# A nanobody against a WYL domain-containing protein

The starting design is a 115-residue nanobody that sits across a patch of helices and loops on a WYL domain-containing protein from Erysipelotrichaceae. All structures and binding effects here come from computation, with nothing measured.

Target sequence: MKKGSELSVLEALLRLTDRDHFVTLSQISSYIKKEFDYEIERRTLYSDIEILKMHGWVVTGYTADHPGYSIDKRNLTPKEAANAFLATARSTGDKVNLSGLLHALSYDFSNYQKDVLKDLLEDTGYLSQEDLAYLTIER

Starting nanobody: QVQLQESGGGLVQAGGSLRLSCAASGSIDSDYDMTWYRQAPGKQREWVATMIDEGRIHYASSVEGRFTLSRDNAKNTVYLQMNSLKPEDTAVYYCNLEYGYLDYWGQGTQVTVSS

Co-folded model of the target and the binder:
């Protein structure tokens, strides 16, 4: 059993899943192999998912028309994050760390949610090139 | 390397039954997932049913109650029993086996349901 593997599983679920996107155990394993360069056994995946649930993560598994695993719940929607970001940016301008705010509002977003957030903010003029890169997903 | 061979497709009248087989060959443990997908012409591939290891079986709502997955471990074969077939079940059916970080696909078997 690889120490800290539940953190790798959490990252896979946070990045690859949301309310509309699901992954199989093989897709979690593939992400871990690609991002962390190790192979994870299926028994470890099951126990890691249970550890995440023990720590308060709501991991949804297979149900009718839900062919995989997901973490559906997020603190904010992309629209809510965009609205909060824009409200702050328009009222304070350069007096606050806008990049830090962007990361705080979107730290638990899936790759799909980051894409939506990028679409909502990219033409506003408030994002740096580094901010745009953070929201841009490599496939 | 694992190879998958689907069989059991064909032409059937509405209300009829077919049993699809997906036979796996090669060296694998028994802790794999087996999924059936289907794809009608001009449509996206649609999930039909999944057997996780030998434990839980899950069905798409469009087939639940009509289709049944089962597994014969001695033959490394998963079966899809399709009853009360409808014209909208017409598609190429593909089996998919997931094991570790790898997945394998069969070539597909045609199911045609005439009205």
């Amino acid at each position: 059993m690889k120490k800290g593997s539940e953190l790798s599983v959490l990252e896979a679920l946070l990045r690859l899943t949301d309310r509309d996107h699901f992954v199989t155990l093989s897709q979690i394993s593939s992400y871990i192999k690609k991002e962390f360069d190790y192979e994870i056994e299926r028994r470890t995946l099951y126990s890691d998912i249970e550890i995440l649930k023990m720590h308060g993560w709501v991991v949804t598994g297979y149900t009718a028309d839900h062919p995989g695993y997901s973490i559906d719940k997020r603190n904010l929607t992309p629209k809510e994050a965009a609205n909060a970001f824009l409200a702050t940016a328009r009222s304070t301008g350069d007096k606050v760390n806008l990049s830090g705010l962007l990361h705080a509002l979107s730290y638990d977003f899936s790759n799909y949610q980051k894409d939506v957030l990028k679409d909502l903010l990219e033409d506003t003029g408030y994002l740096s090139q580094e901010d745009l890169a953070y929201l841009t997903i490599e496939r | 390397q694992v190879q998958l061979q689907e069989s059991g497709g064909g032409l059937v009248q509405a209300g009829g039954s077919l049993r699809l087989s997906c036979a796996a060959s090669g060296s694998i443990d028994s802790d794999y997932d087996m999924t059936w997908y289907r794809q009608a012409p001009g449509k996206q591939r649609e999930w039909v049913a999944t057997m996780i290891d030998e434990g839980r079986i899950h069905y798409a709502s469009s087939v639940e109650g009509r289709f049944t997955l089962s597994r014969d471990n001695a033959k490394n074969t998963v079966y899809l029993q399709m009853n009360s077939l409808k014209p909208e079940d017409t598609a190429v059916y593909y089996c998919n086996l997931e094991y570790g970080y790898l997945d394998y696909w069969g070539q597909g078997t045609q199911v045609t349901v005439s009205s």

Numbering runs sequentially along each chain, without an antibody scheme. The binder's CDR1 and CDR2 meet target R42, Y46 and Y62, while CDR3 lies along target T24, S26, S29, S30 and E39. In the framework, binder W47 rests against target D65 and P67, and binder S61 hydrogen-bonds to that same D65. Each candidate is compared with the parent sequence, the best design up to that point. Changes always refer to the binder.

## The acidic side chains

The first candidate is D33N in CDR1, where the aspartate forms a salt bridge with target R42. The predicted call on D33N: worse. The complex cannot be placed reliably, so the new contacts are unknown. Asparagine keeps the size of aspartate without its charge, and a side chain this large may fit here only when a salt bridge compensates.

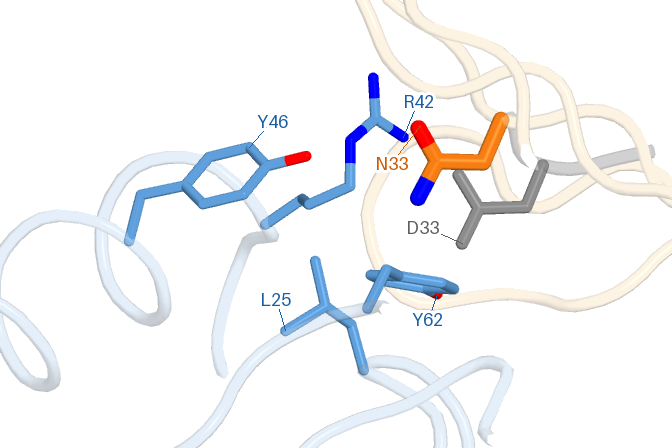
D33N near target L25, R42, Y46 and Y62, with the old side chain in gray, the new one in orange and target residues in blue. Dashes in these pictures mark polar contacts in a single prediction; the text goes by what most predictions agree on, which may be fewer bonds.

E98Q makes a similar swap in CDR3, where the glutamate hydrogen-bonds to target T24 and lies against T24 and S26. Introducing E98Q lowers the predicted affinity, and no dependable binding mode emerges. A carboxylate is a stronger hydrogen-bond acceptor than an amide, which may matter beside these hydroxyl-bearing residues.

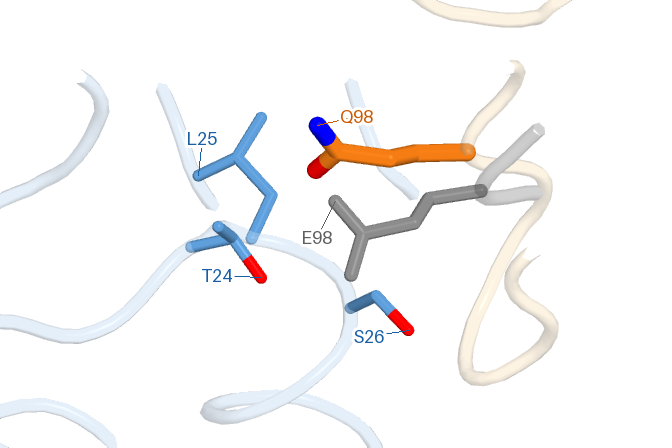
E98Q beside target T24, L25 and S26.

D33F puts an aromatic ring in place of the aspartate paired with target R42. Upon this change, the modelled complex forms far less readily. Its geometry is uncertain, but the ring plausibly crowds a polar site with little spare room.

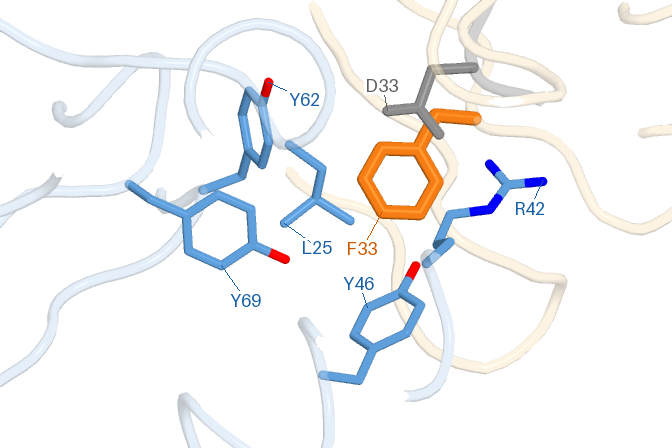
D33F among target L25, R42, Y46, Y62 and Y69.

The next candidate combines D33T with D53T in CDR2. Both aspartates form salt bridges with target R42, and D53 also hydrogen-bonds to target Y46. The pair is expected to weaken binding, and the docking is unresolved. Removing both charges around the arginine may be too costly, though the two effects cannot be separated.

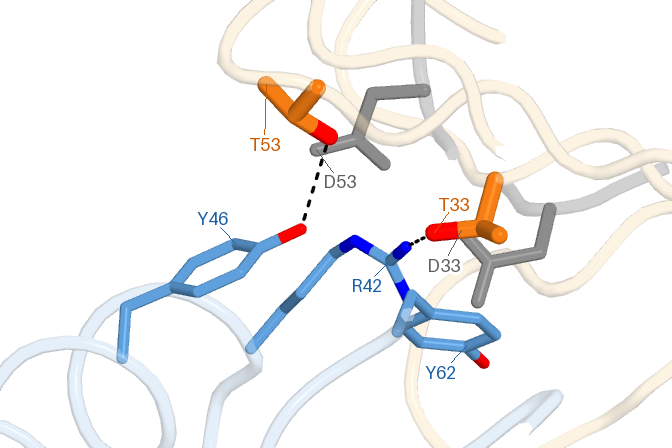
D33T and D53T near target R42, Y46 and Y62.

## The CDR3 tip and CDR1

Y101L replaces a CDR3 tyrosine that lies over target S29, S30 and E39 and hydrogen-bonds to E39. The computed call: worse. There is no trustworthy structure to inspect, but a branched, greasy side chain may suit this polar surface poorly.

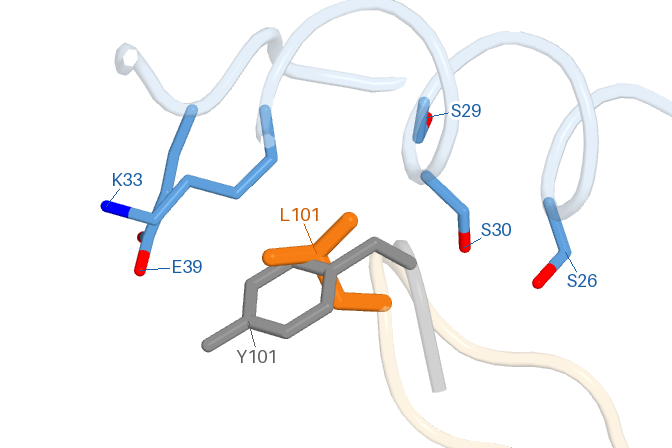
Y101L facing target S26, S29, S30, K33 and E39.

Y101K replaces the same tyrosine, together with L102F at a leucine that only grazes target S26. Introducing the two lowers the predicted affinity and leaves the binder's placement in doubt. Lysine could in principle pair with target E39, but it would also sit near target K33. Either change could be responsible.

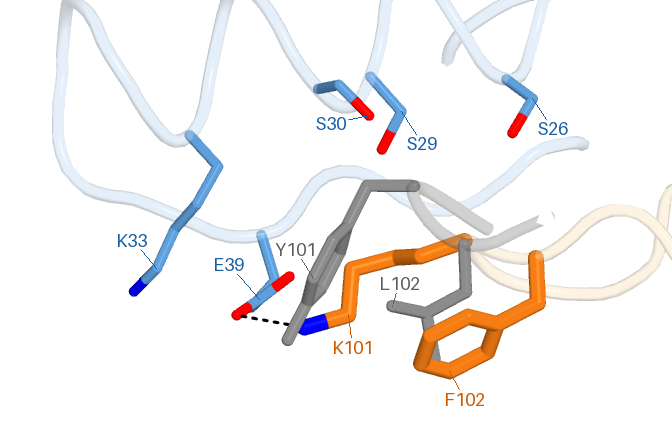
Y101K and L102F near target S26, S29, S30, K33 and E39.

D33S shortens the CDR1 side chain that forms a salt bridge with target R42. Upon D33S, the modelled complex forms more readily. The serine hydrogen-bonds to R42 instead, so a charge is not required here. Since asparagine and phenylalanine fare worse, small size is the likely advantage. D33S enters the parent sequence.

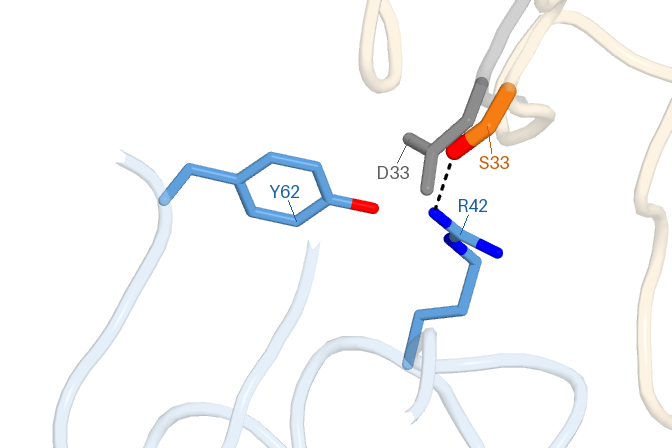
D33S with target R42 and Y62.

Y101A removes the tyrosine ring, which in this parent touches target S29, S30, K33 and E39. The change is expected to leave binding about as it is. Alanine keeps contact with S29 and S30 alone. The ring thus seems dispensable here, and the earlier losses may reflect the particular replacements or the different parent. Y101 stays.

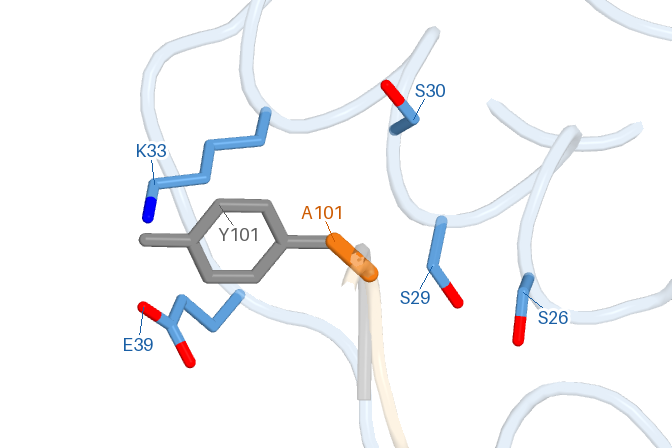
Y101A facing target S26, S29, S30, K33 and E39.

## CDR2 and the neighboring CDR1 positions

T50M lengthens a CDR2 residue that rests against target Y62. The predicted call: far worse. The candidate has no reliable bound arrangement. Threonine probably fills a tight space beside the tyrosine that cannot take a long methionine.

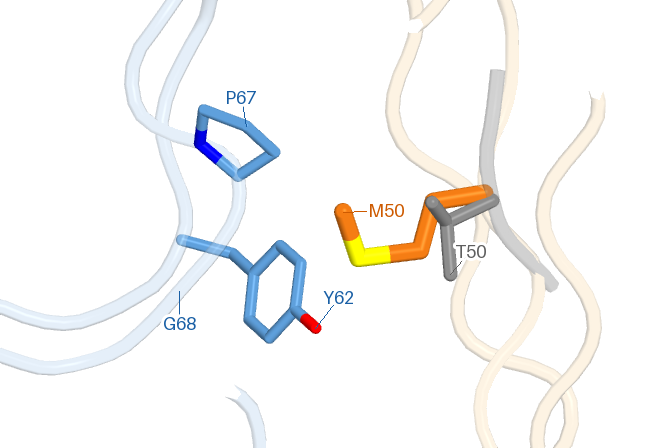
T50M laid onto the earlier design's pose, with target Y62, P67 and G68.

D31W enlarges a CDR1 residue that only brushes target R42 in this parent. Introducing D31W keeps the predicted affinity about level. The tryptophan also makes little contact. Binder Y32 now touches target L25 and R42, and binder D53 leans on R42, but the hydrogen bond from binder S33 disappears. These shifts may cancel, and the change is not kept.

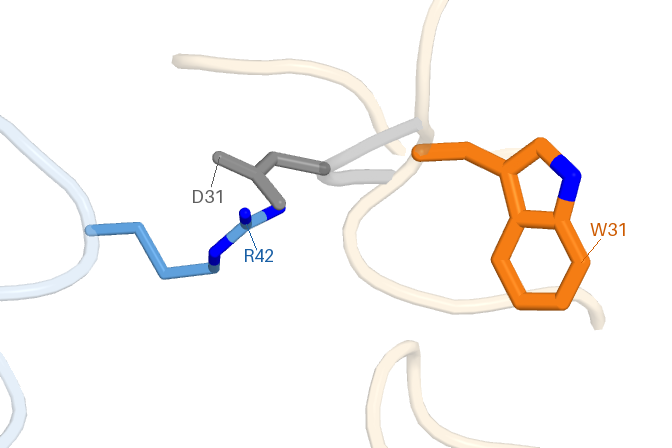
D31W beside target R42.

R56D reverses the charge of a CDR2 residue in marginal contact with target Y46 and Y69. Upon R56D, the modelled complex forms more readily. The aspartate itself only skims Y46. Elsewhere, binder D31 gains a salt bridge with target R42 and the backbone of binder I52 hydrogen-bonds to that arginine, while binder D53 loses its bonds to R42 and Y46.

Direct contacts do not explain the gain, though a more negative loop may suit a helix bearing target R42 and R43. The parent sequence now carries D33S and R56D.

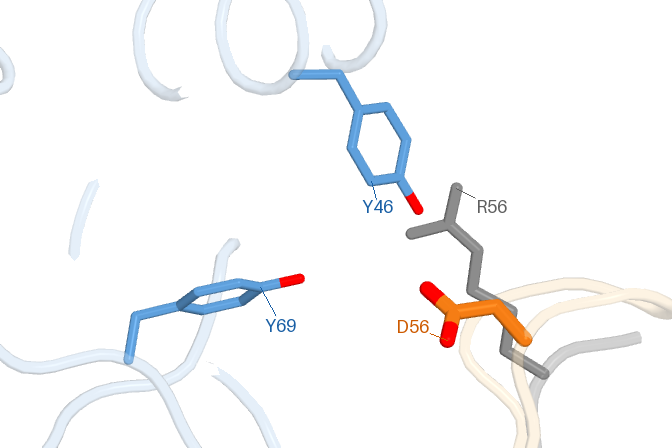
R56D near target Y46 and Y69.

S33Q comes paired with I52V. The serine hydrogen-bonds to target R42, and the isoleucine touches target Y46 and Y62 while its backbone bonds to R42. Together the changes are expected to weaken binding. Valine preserves those contacts, glutamine bonds to Y62 instead of R42, and binder Y101 gains a hydrogen bond to target E39. The loss fits a preference for a small residue at 33, but the smaller valine could also contribute.

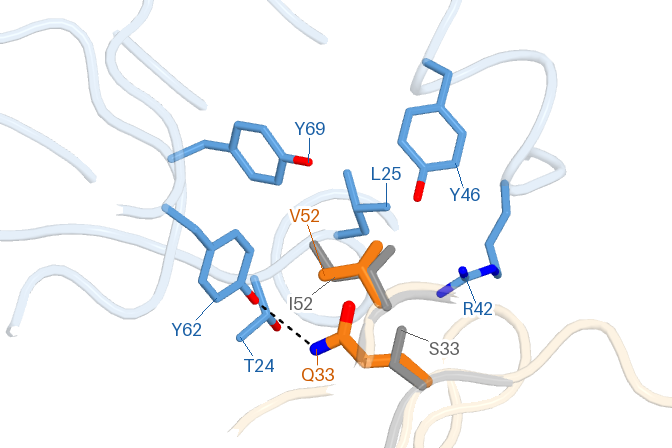
S33Q and I52V among target T24, L25, R42, Y46, Y62 and Y69.

## Around target R42, R43 and S26

D31Y replaces an aspartate that now lies against target R42 and forms a salt bridge with it. The computed call: no real difference. The tyrosine hydrogen-bonds to target R43, and binder D53 recovers its salt bridge with R42. Binder I52 loses its backbone bond to R42 and its contact with target Y46. The exchange appears even, and the parent is unchanged.

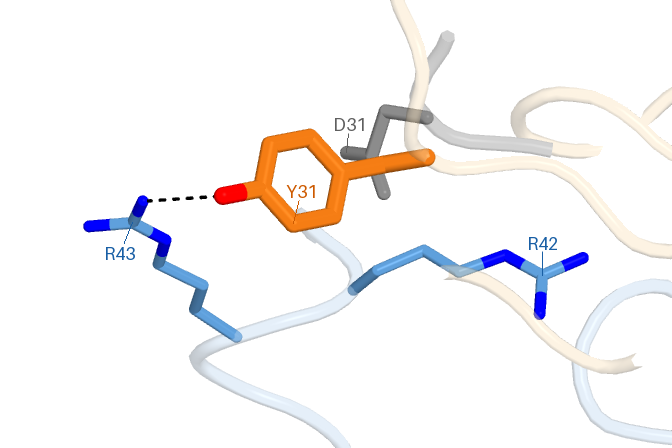
D31Y with target R42 and R43.

The next candidate combines D31Y with I52L. In the parent, D31 pairs with target R42, and I52 contacts target R42, Y46 and Y62. Introducing both changes raises the predicted affinity. Y31 lies against target R42 and R43, and L52 touches only Y62. Binder D53 settles against R42, with a salt bridge to it and a hydrogen bond to Y46. Binder S33, G100 and Y101 give up contacts with target R42, S26 and S29, respectively.

Because D31Y alone is neutral, leucine makes the difference when tyrosine is present. Its branch lies farther from the backbone than that of isoleucine, which may let D53 seat better. Both changes join the parent sequence.

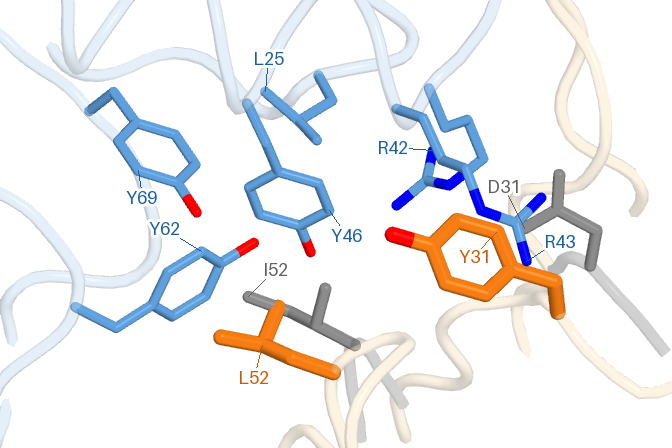
D31Y and I52L among target L25, R42, R43, Y46, Y62 and Y69.

Y31W and Y99W enlarge two aromatics: Y31 rests against target R42 and R43, and Y99 in CDR3 has only slight contact with R42. Upon these changes, the modelled complex forms less readily. W31 shifts to target R43 and Y46, while W99 stays peripheral. Binder S33 regains its bond to R42, but binder E98 loses one to the backbone of target L25. The larger rings may displace the loops, though neither can be blamed individually.

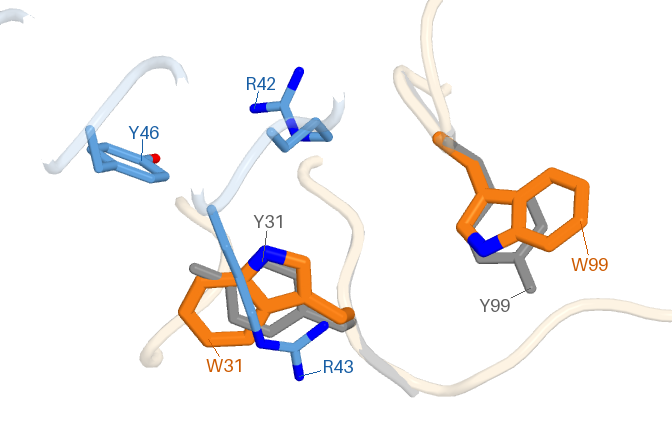
Y31W and Y99W near target R42, R43 and Y46.

D103E lengthens a CDR3 aspartate that sits against target S26. It is expected to leave binding essentially as it is. Glutamate makes less contact with S26, and two hydrogen bonds disappear: binder E98 to the backbone of target L25, and the backbone bond between binder Y101 and target S29. The contacts do not explain this tolerance. D103 stays.

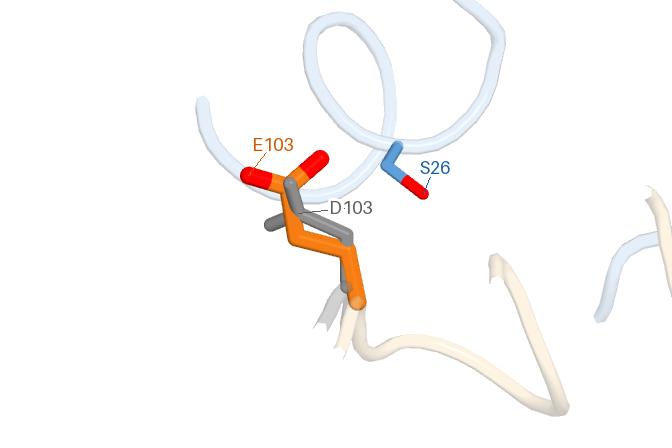
D103E beside target S26.

Y31D restores the original aspartate in place of the ring lying against target R42 and R43. The predicted call: far worse. D31 hardly reaches R42. Binder E98 loses its bond to target L25, and binder Y101 its bonds to target S29 and E39. Binder S33, E54 and Y101 gain contacts with target R42, Y46 and S29, respectively, evidently without compensating.

Aspartate and tyrosine are about equivalent alongside I52, yet differ sharply alongside L52. Positions 31 and 52 therefore appear coupled, perhaps through how they position R42. Y31 stays.

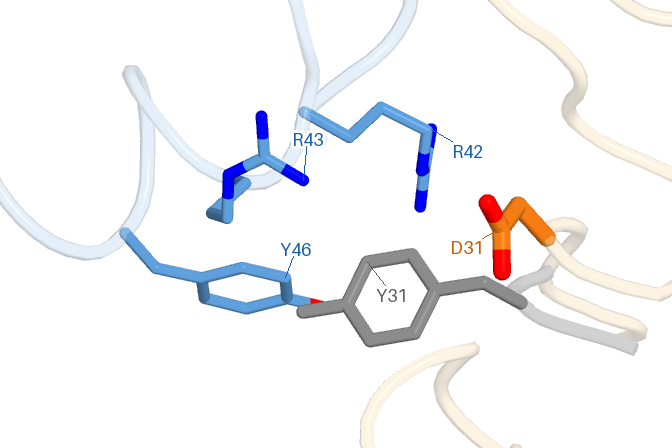
Y31D near target R42, R43 and Y46.

## What the target wants

The best design carries D31Y, D33S, I52L and R56D. It is predicted to bind far better than the start, and its interface is modelled with confidence.

Final nanobody: QVQLQESGGGLVQAGGSLRLSCAASGSIDSYYSMTWYRQAPGKQREWVATMLDEGDIHYASSVEGRFTLSRDNAKNTVYLQMNSLKPEDTAVYYCNLEYGYLDYWGQGTQVTVSS

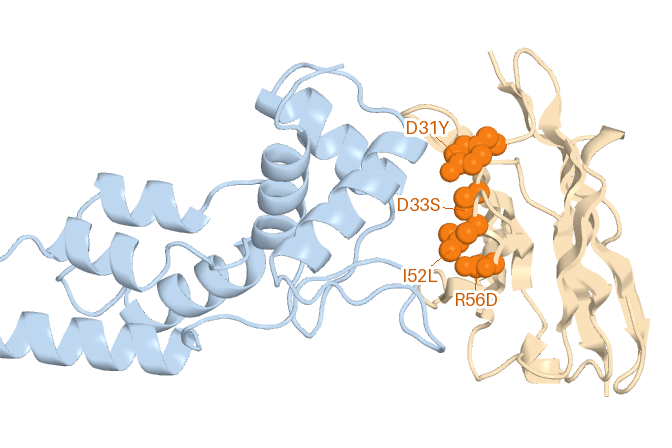
The whole final complex, with the target in pale blue, the binder in pale orange and side chains that differ from the start as orange spheres.

The predictions favor a binder organized around target R42. Binder D53 and E98 both form salt bridges with it, while Y31 lies against R42 and R43. D53 also bonds to target Y46, and E98 to target L25 and S26, so both are best kept acidic. Position 33 does best as a small serine, even without a direct contact in the final model, and position 56 prefers aspartate to arginine.

Target Y62 is covered by binder T50, L52 and H58, with a compact residue favored at 50 and leucine at 52 favored together with Y31. Binder W47 and S61 hold the target's D65 and P67 region, though neither is varied. Binder positions 101 to 103 follow the target's polar S26, S29 and E39 surface and tolerate alanine at 101 or glutamate at 103.

The predictions argue against bulk at 33 or 50, glutamine at 98, leucine at 101 and, especially, aspartate at 31 once leucine occupies 52.